# A minibinder for a Nostoc deoxynucleoside kinase

The target is a deoxynucleoside kinase from an unclassified Nostoc.

Target sequence: MKLIVFEGIDGSGKTTLWQNLKEDLKNESNIEFIKSPVSPFTSMIKDFWDADIFERFIFFICSNSYFVKTADENKIYVIDRFIYSTFITHVDLANPQNNDLMLNIIKKMNIVCPTMTFLISASKKEVKRRLEERDSNIDNSLDIDKLYSCYYELSLNDGYDNLFGKMKKISNELEQDLQMNIKIIRDAILAET

Starting binder: MKKIIFKRKFESGGNEFQLELYVDEDGDLWAALYNLTEDPDEPIVSFKVADKEETEKFLKRNQ

Here is the predicted structure of the unmutated complex.
Amino acid sequence: MKLIVFEGIDGSGKTTLWQNLKEDLKNESNIEFIKSPVSPFTSMIKDFWDADIFERFIFFICSNSYFVKTADENKIYVIDRFIYSTFITHVDLANPQNNDLMLNIIKKMNIVCPTMTFLISASKKEVKRRLEERDSNIDNSLDIDKLYSCYYELSLNDGYDNLFGKMKKISNELEQDLQMNIKIIRDAILAET
Amino acid sequence: MKKIIFKRKFESGGNEFQLELYVDEDGDLWAALYNLTEDPDEPIVSFKVADKEETEKFLKRNQ
């Protein structure tokens, strides 16, 4: 199995890129586009939004593991979020020992190392602007600062820096970036066929 | 006897699933996902979260 991952903060344009690639490659029968969490976890996602941080991590890492256990070994999967988001969105600054525990779980589970991970980024200003268009709740700005730092500025110890596959950072700041980024990502996906 | 820390049930595709976090008889912390419709006794995903010492620290941190 080959696994290509889209990662990035909400508001980076990650899902738009993923959707465009899905449409672009819809006739490639050996390429399957997936969103995390997978079924059956999709039916419970709302129940975990307000759950304890570690309980949410367990929910999402179990989804990641279940996907790999049930995947067709002969396919190319293009997944919207995977173990990087599972870790990053549950980083606990108040309890840093929980972060090491999560990384150790991911390492020991040996779920799968992605073939490639596209880390989709935009400036913090543009991320905040895009999220404000969706939701006018001002308190989201505090969570956005933490999440942005975790997604794009966090350094990992050497024992953990290879868990998430070959990371390629993709800037998605301007409207014209979208078409160029679709082409770059499509060419990279088709090279794995 | 295992001690359940949390348990969540959910349904998908005519199957009932259960996600658990529990402490086993040795004091180790485990996560498990079951498809209760197919096999209530064997998890489809199972892994050790922490050994006894780390489990005790984890439970203190999350009180």
């Amino acid at each position: 199995m080959k696994l290509i991952v889209f990662e990035g903060i909400d508001g980076s344009g990650k899902t738009t890129l993923w959707q465009n690639l899905k449409e672009d490659l819809k006739n490639e029968s050996n390429i399957e586009f997936i969103k995390s969490p997978v079924s059956p976890f999709t039916s419970m996602i709302k129940d975990f939004w307000d759950a304890d941080i570690f309980e949410r991590f367990i929910f999402f890492i179990c989804s990641n593991s279940y996907f790999v256990k049930t995947a067709d070994e002969n396919k190319i999967y293009v997944i919207d979020r995977f173990i990087y988001s599972t870790f990053i969105t549950h980083v606990d600054l108040a309890n840093p020992q929980n972060n090491d525990l999560m990384l150790n779980i991911i390492k020991k589970m040996n779920i799968v190392c992605p073939t490639m991970t596209f880390l989709i980024s935009a400036s913090k200003k543009e991320v905040k602007r895009r999220l404000e268009e969706r939701d006018s709740n001002i308190d989201n700005s505090l969570d956005i600062d933490k999440l942005y730092s975790c997604y794009y500025e966090l350094s990992l110890n050497d024992g953990y820096d290879n868990l998430f596959g070959k990371m390629k950072k993709i800037s998605n700041e301007l409207e014209q970036d979208l078409q160029m980024n679709i082409k770059i990502i499509r060419d990279a996906i088709l090279a794995e066929t | 006897m295992k001690k359940i820390i949390f348990k969540r049930k959910f349904e998908s595709g005519g199957n009932e699933f259960q996600l658990e976090l529990y402490v086993d008889e040795d004091g180790d912390l485990w996560a498990a996902l079951y498809n209760l419709t197919e096999d209530p006794d064997e998890p489809i995903v199972s892994f050790k979260v922490a050994d006894k010492e780390e489990t005790e620290k984890f439970l203190k941190r999350n009180q």

Every structure and effect described here comes from computational prediction, not from measurement.

## Step 1: S12G, L33S and V45I

Together, S12G, L33S and V45I push predicted binding sharply downward. Glycine gives up the contact that binder S12 makes with target P40. Serine at 33 still meets target F41 but offers the ring less nonpolar surface, while isoleucine at 45 adds target C62. Thinner cover over target P40 and F41 may be the cost, though no swap is tested alone. The starting design stays.

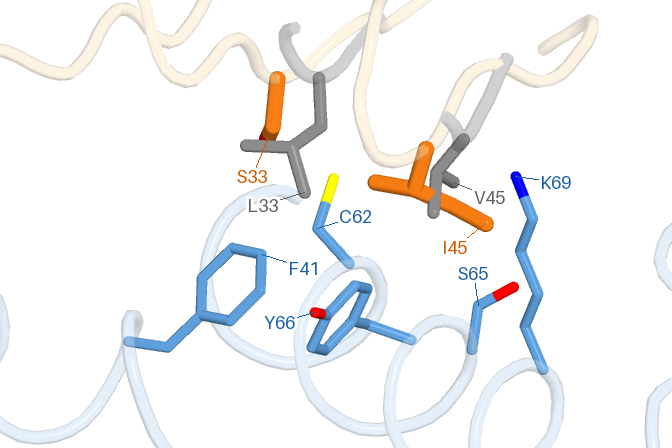
V45I and L33S, with old side chains in gray, new ones in orange, and target F41, C62, S65, Y66 and K69 in blue. The close-ups each come from a single predicted structure, whose polar contacts are dashed; the text goes by what most predictions agree on, which may be fewer bonds.

## Step 2: E42Y and V45H

The E42Y and V45H variant is expected to bind about as well as the starting design. Binder position 42 lies in a loop, where neither residue settles against the target. Histidine at 45, on the fourth strand, keeps valine's contacts with target S65, Y66 and K69 and adds a hydrogen bond to S65. Other contacts come and go, with binder F47 leaving target I58 and I105, so gains and losses may cancel. Neither swap is kept.

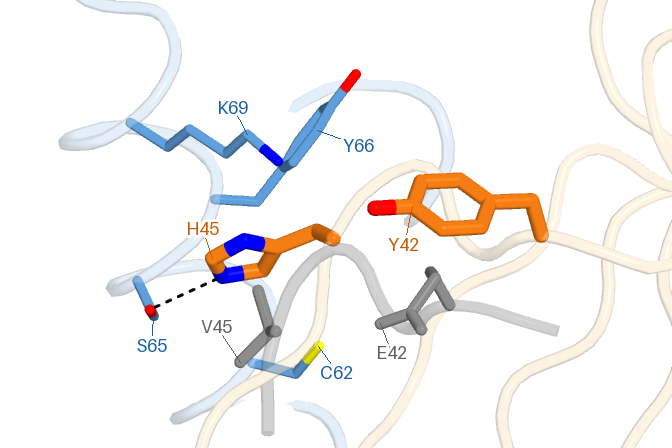
V45H and E42Y, shown with target C62, S65, Y66 and K69.

## Step 3: V49I and R61E

Should the binder carry V49I and R61E, its predicted affinity falls steeply. Isoleucine at 49 trades target F54 for I58 while keeping I105. On the binder's helix, R61 hydrogen-bonds to target Q97 and N98, whereas the shorter, oppositely charged glutamate only grazes N98. Either the lost bonds or the altered packing could be responsible, and both swaps are dropped.

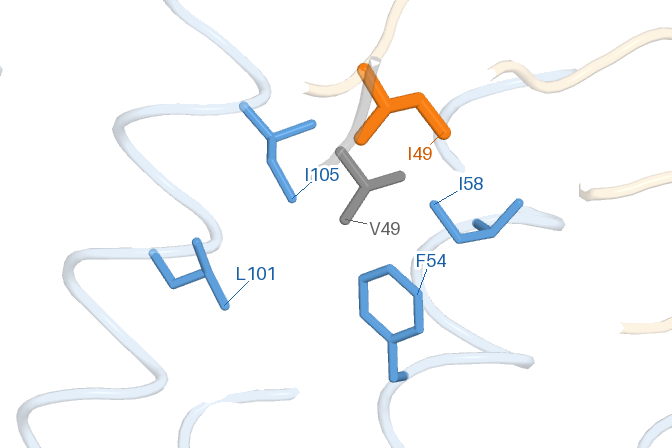
V49I among target F54, I58, L101 and I105.

## Step 4: F6Y

Basically, F6Y pushes modelled binding downward. On the first strand, phenylalanine lies against target E55 and I58. Tyrosine keeps only E55, and the salt bridge from binder R8 to that glutamate disappears. The added hydroxyl seems to suit this partly nonpolar spot poorly, and the swap is set aside.

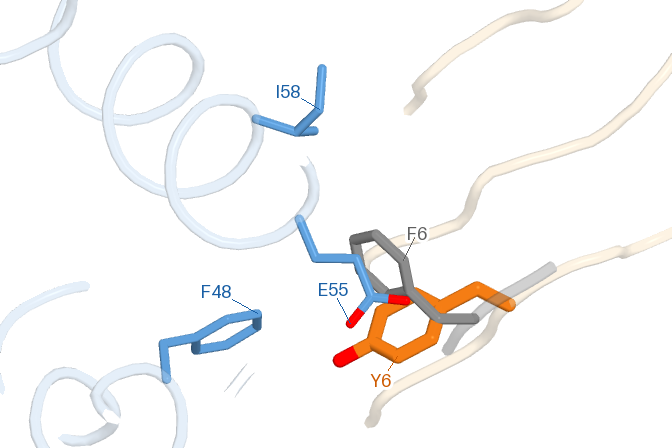
F6Y beside target F48, E55 and I58.

## Step 5: S12F, F58S and N62Q

The variant with S12F, F58S and N62Q is predicted to bind far less tightly than the starting design. It cannot be placed reliably on the target, so its contacts are unknown. Beforehand, binder S12 touches target P40, binder F58 rests on target F54, and binder N62 skims target D52 and N98. Crowding at the proline or loss of the aromatic pairing are plausible causes. None of the swaps is retained.

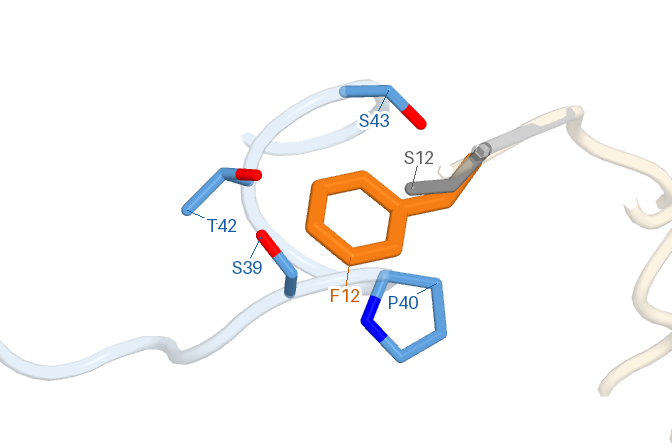
S12F, with the variant laid onto the earlier design's pose, near target S39, P40, T42 and S43.

## Step 6: L19Y and V45H

Should the binder carry L19Y and V45H, its computed affinity rises. Leucine at 19, on the second strand, touches target I58, F59 and C62. In a shifted pose, tyrosine leaves I58 but adds target F41, M44 and F48, an aromatic and sulfur-bearing group well suited to a ring. Binder H45 hydrogen-bonds to target S65 and the backbone of Y66, while binder R8 loses its salt bridge to target E55.

Since V45H makes little difference alongside E42Y, the tyrosine is the likelier contributor, though it is not tested alone. This pair gives the best design so far.

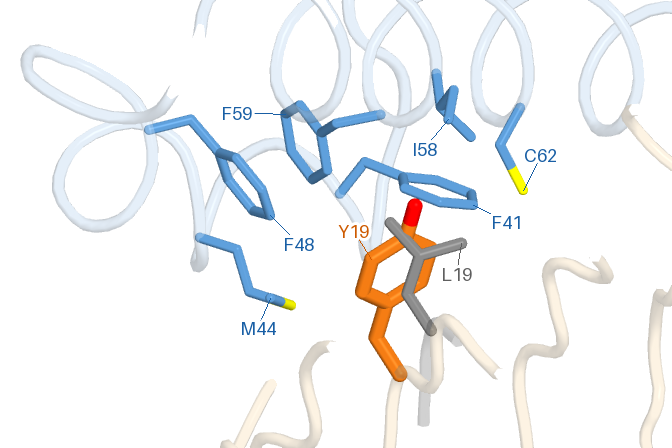
L19Y among target F41, M44, F48, I58, F59 and C62.

## Step 7: Y19L, R61E and N62R

In combination, Y19L, R61E and N62R push predicted binding below that of the best design so far. Leucine keeps target F59 and C62 but lets go of F41, M44 and F48. On the helix, binder E61 hydrogen-bonds to target Q97, and binder R62 forms a salt bridge with target D52 and touches F54. These gains apparently fail to offset the losses, which fits a valuable ring at 19. The step 6 design stays.

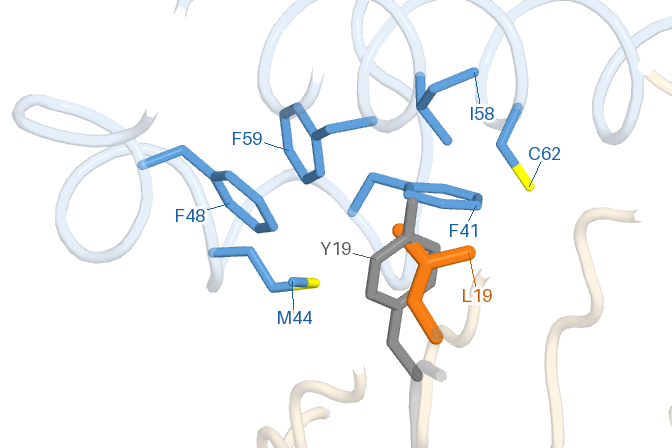
Y19L with target F41, M44, F48, I58, F59 and C62.

## Step 8: I44A

The I44A variant is expected to bind about as well as the best design so far. Alanine loses the side-chain contact with target Y66, and binder H45 loses its bond to that residue's backbone. The backbone hydrogen bond from position 44 to target K69 survives, as it needs no particular side chain. Isoleucine's bulk appears dispensable, but the swap is not adopted.

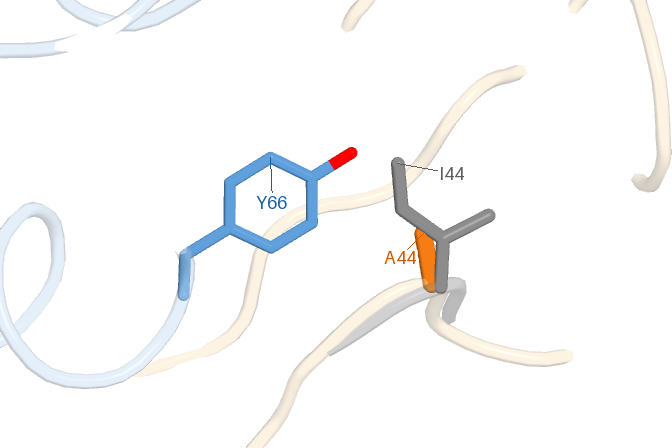
I44A next to target Y66.

## Step 9: F17W

Should the binder carry F17W, its predicted affinity holds roughly steady. Either ring lies against target P40, a familiar pairing of aromatic and proline. The larger indole finds no new partner, and binder I44 slips off target Y66. Extra ring area seems to add little here, and binder F17 remains.

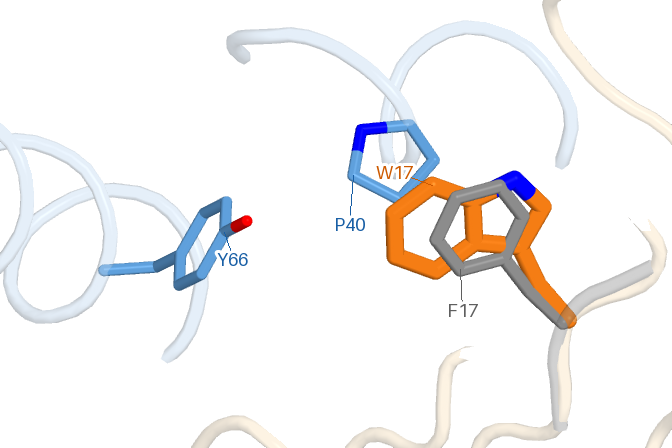
F17W with target P40 and Y66.

## Step 10: F10P, L29M and R61Y

Taken together, F10P, L29M and R61Y push computed binding downward. Phenylalanine at 10 covers target P40, S43 and M44, whereas proline meets M44 and D47. Methionine at 29 keeps leucine's contact with target F54, and position 61 moves from target N98 to Q97. Proline lacks a backbone NH and may disturb the first strand, but its effect cannot be separated from the others. All three are discarded.

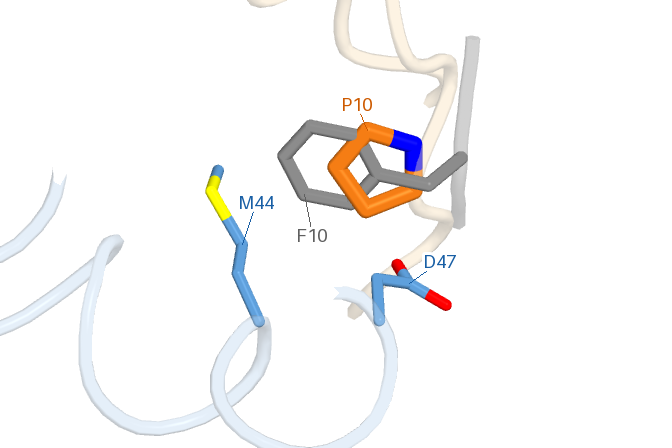
F10P, with the old binder laid onto the new pose, near target M44 and D47.

## Step 11: I5V, R8F and F10V

The I5V, R8F and F10V variant is predicted to bind far less tightly than the best design so far. No dependable arrangement of the complex emerges, leaving only the old contacts as clues. Binder I5 merely brushes target E55, but binder R8 lies along target M44 and forms a salt bridge with D47, which phenylalanine cannot do. Losing that charge while shrinking the side chain at 10 may unseat the first strand. The swaps are not kept.

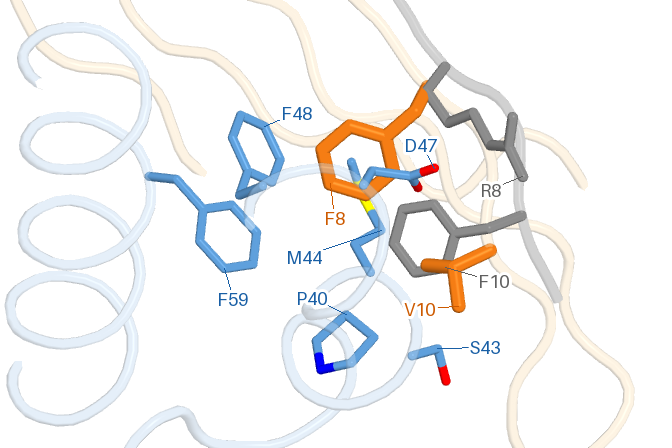
F10V and R8F, with the variant laid onto the earlier design's pose, near target P40, S43, M44, D47, F48 and F59.

## Step 12: V49I, R61E and N62E

Should the binder carry V49I, R61E and N62E, its modelled affinity falls. Isoleucine at 49 adds target M109 to I58 and I105, while glutamate at 61 hardly reaches target N98. At 62, a hydrogen bond to target D52 gives way to two negative charges close together. Repulsion probably contributes, although V49I and R61E also fare badly without it in step 3. The step 6 design stands.

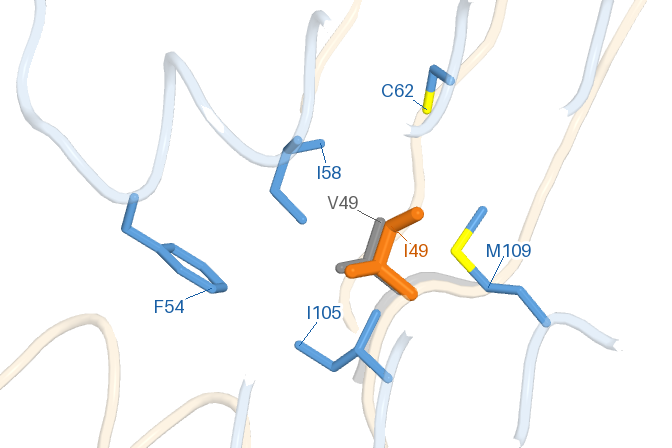
V49I among target F54, I58, C62, I105 and M109.

## Step 13: F10G

Basically, F10G pushes predicted binding upward. The ring's contacts with target P40, S43 and M44 dwindle to a faint touch on the last two. Binder F6 exchanges target M44 for A51 and E55, and binder R8 gains target F48 as binder Y19 loses it.

These contacts do not readily explain the gain. Removing the side chain may let the strand settle more comfortably, with a backbone freedom that proline and valine lack. The swap is carried forward.

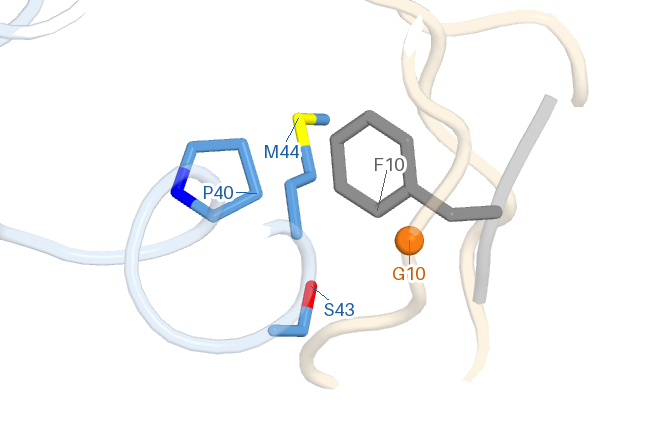
F10G beside target P40, S43 and M44.

## Step 14: F6I, R8K and A50L

The F6I, R8K and A50L variant is expected to bind more tightly than the best design so far. Isoleucine at 6 keeps target F48 and E55 but drops A51, and lysine at 8 keeps target F48 while exchanging M44 for D47. Alanine at 50 has no lasting contact, whereas leucine reaches a nonpolar patch of target F54, L101 and I105. Binder Y19 also regains target F48.

Burial of that patch is an attractive explanation, but the credit belongs to the set, and all three swaps are kept.

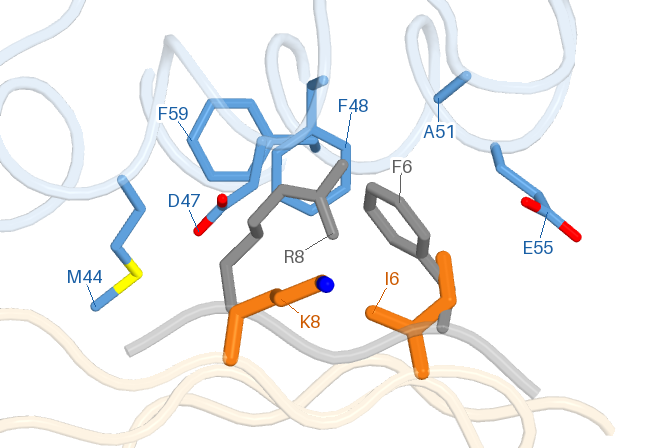
R8K and F6I with target M44, D47, F48, A51, E55 and F59.

## Step 15: F17L, Y19M and R61Q

Should the binder carry F17L, Y19M and R61Q, its predicted affinity drops sharply. Leucine at 17 keeps target P40 and adds M44. Methionine at 19 picks up target I58 but loses F41 and M44, and glutamine at 61 forfeits the hydrogen bond to target N98. Binder L50 also leaves target F54. The result again fits a preference for tyrosine at 19 without isolating it, and the step 14 design stays.

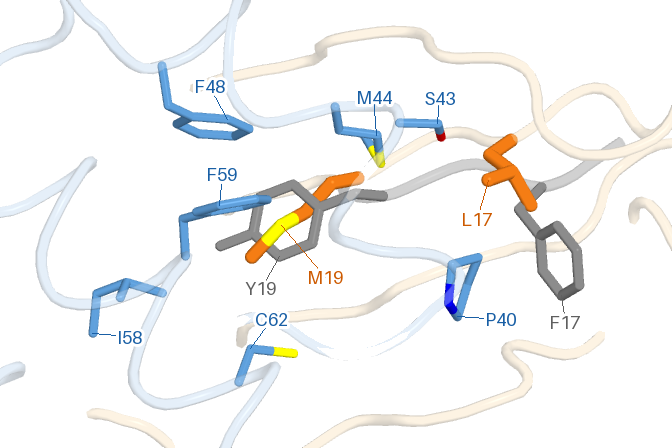
Y19M and F17L among target P40, S43, M44, F48, I58, F59 and C62.

## Step 16: I5Q, E11Q and L29R

Jointly, I5Q, E11Q and L29R push computed binding downward. Position 5 loses its glancing contact with target E55, and position 11 keeps its backbone hydrogen bond to target S43. Arginine at 29 forms a salt bridge with target E55, replacing leucine's light contact with F54 and I58. The contacts leave the decline unexplained, though stripping water from a charge beside nonpolar residues can cost more than a salt bridge returns. The swaps are dropped.

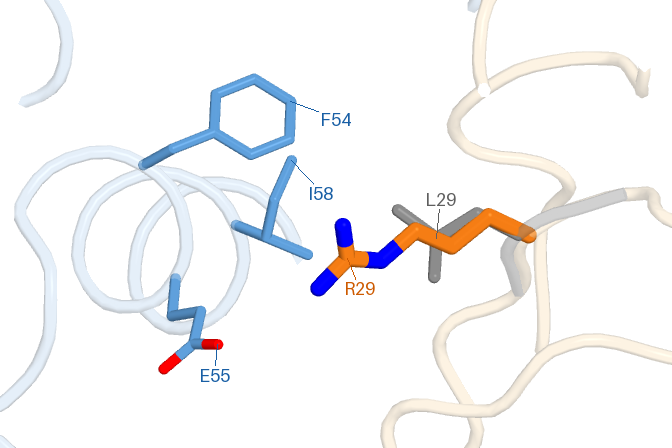
L29R near target F54, E55 and I58.

## The resulting design

The best design overall comes from step 14 and carries F6I, R8K, F10G, L19Y, V45H and A50L. It is predicted to bind far better than the starting binder, and its interface is modelled with confidence.

Final sequence: MKKIIIKKKGESGGNEFQYELYVDEDGDLWAALYNLTEDPDEPIHSFKVLDKEETEKFLKRNQ

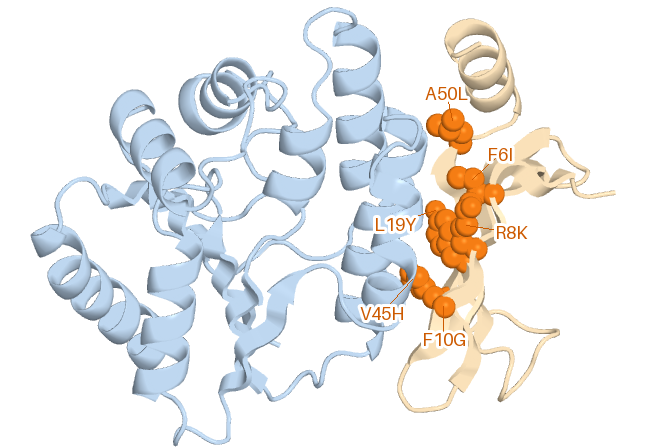
The whole final complex, with the target in pale blue, the binder in pale orange, and side chains that differ from the start as orange spheres.

## What this target wants from a binder

The predictions favor a sheet that lays nonpolar side chains across the target's helices. At its center, binder Y19 spans target F41, M44, F48, F59 and C62. Binder F47, V49 and L50 cover the neighboring surface, including target F54, I58, L101, I105 and M109, and binder F58 also meets target F54. Either phenylalanine or tryptophan at 17 serves against target P40.

On the first strand, the predictions favor glycine over phenylalanine at 10, and accommodate a nonpolar residue at 6 and a long, positive one at 8. Polar contacts complete the interface: binder H45 with target S65, binder R61 with target N98, binder E54 with target K108, and backbone bonds from positions 11 and 44.

The clearest thing to avoid is tyrosine at 6, which lowers predicted affinity by itself in the starting design. Evidence from combined swaps also argues against replacing binder Y19 or R61, trading nonpolar contacts at 33 or 58 for serine, and placing a negative charge at 62 beside target D52.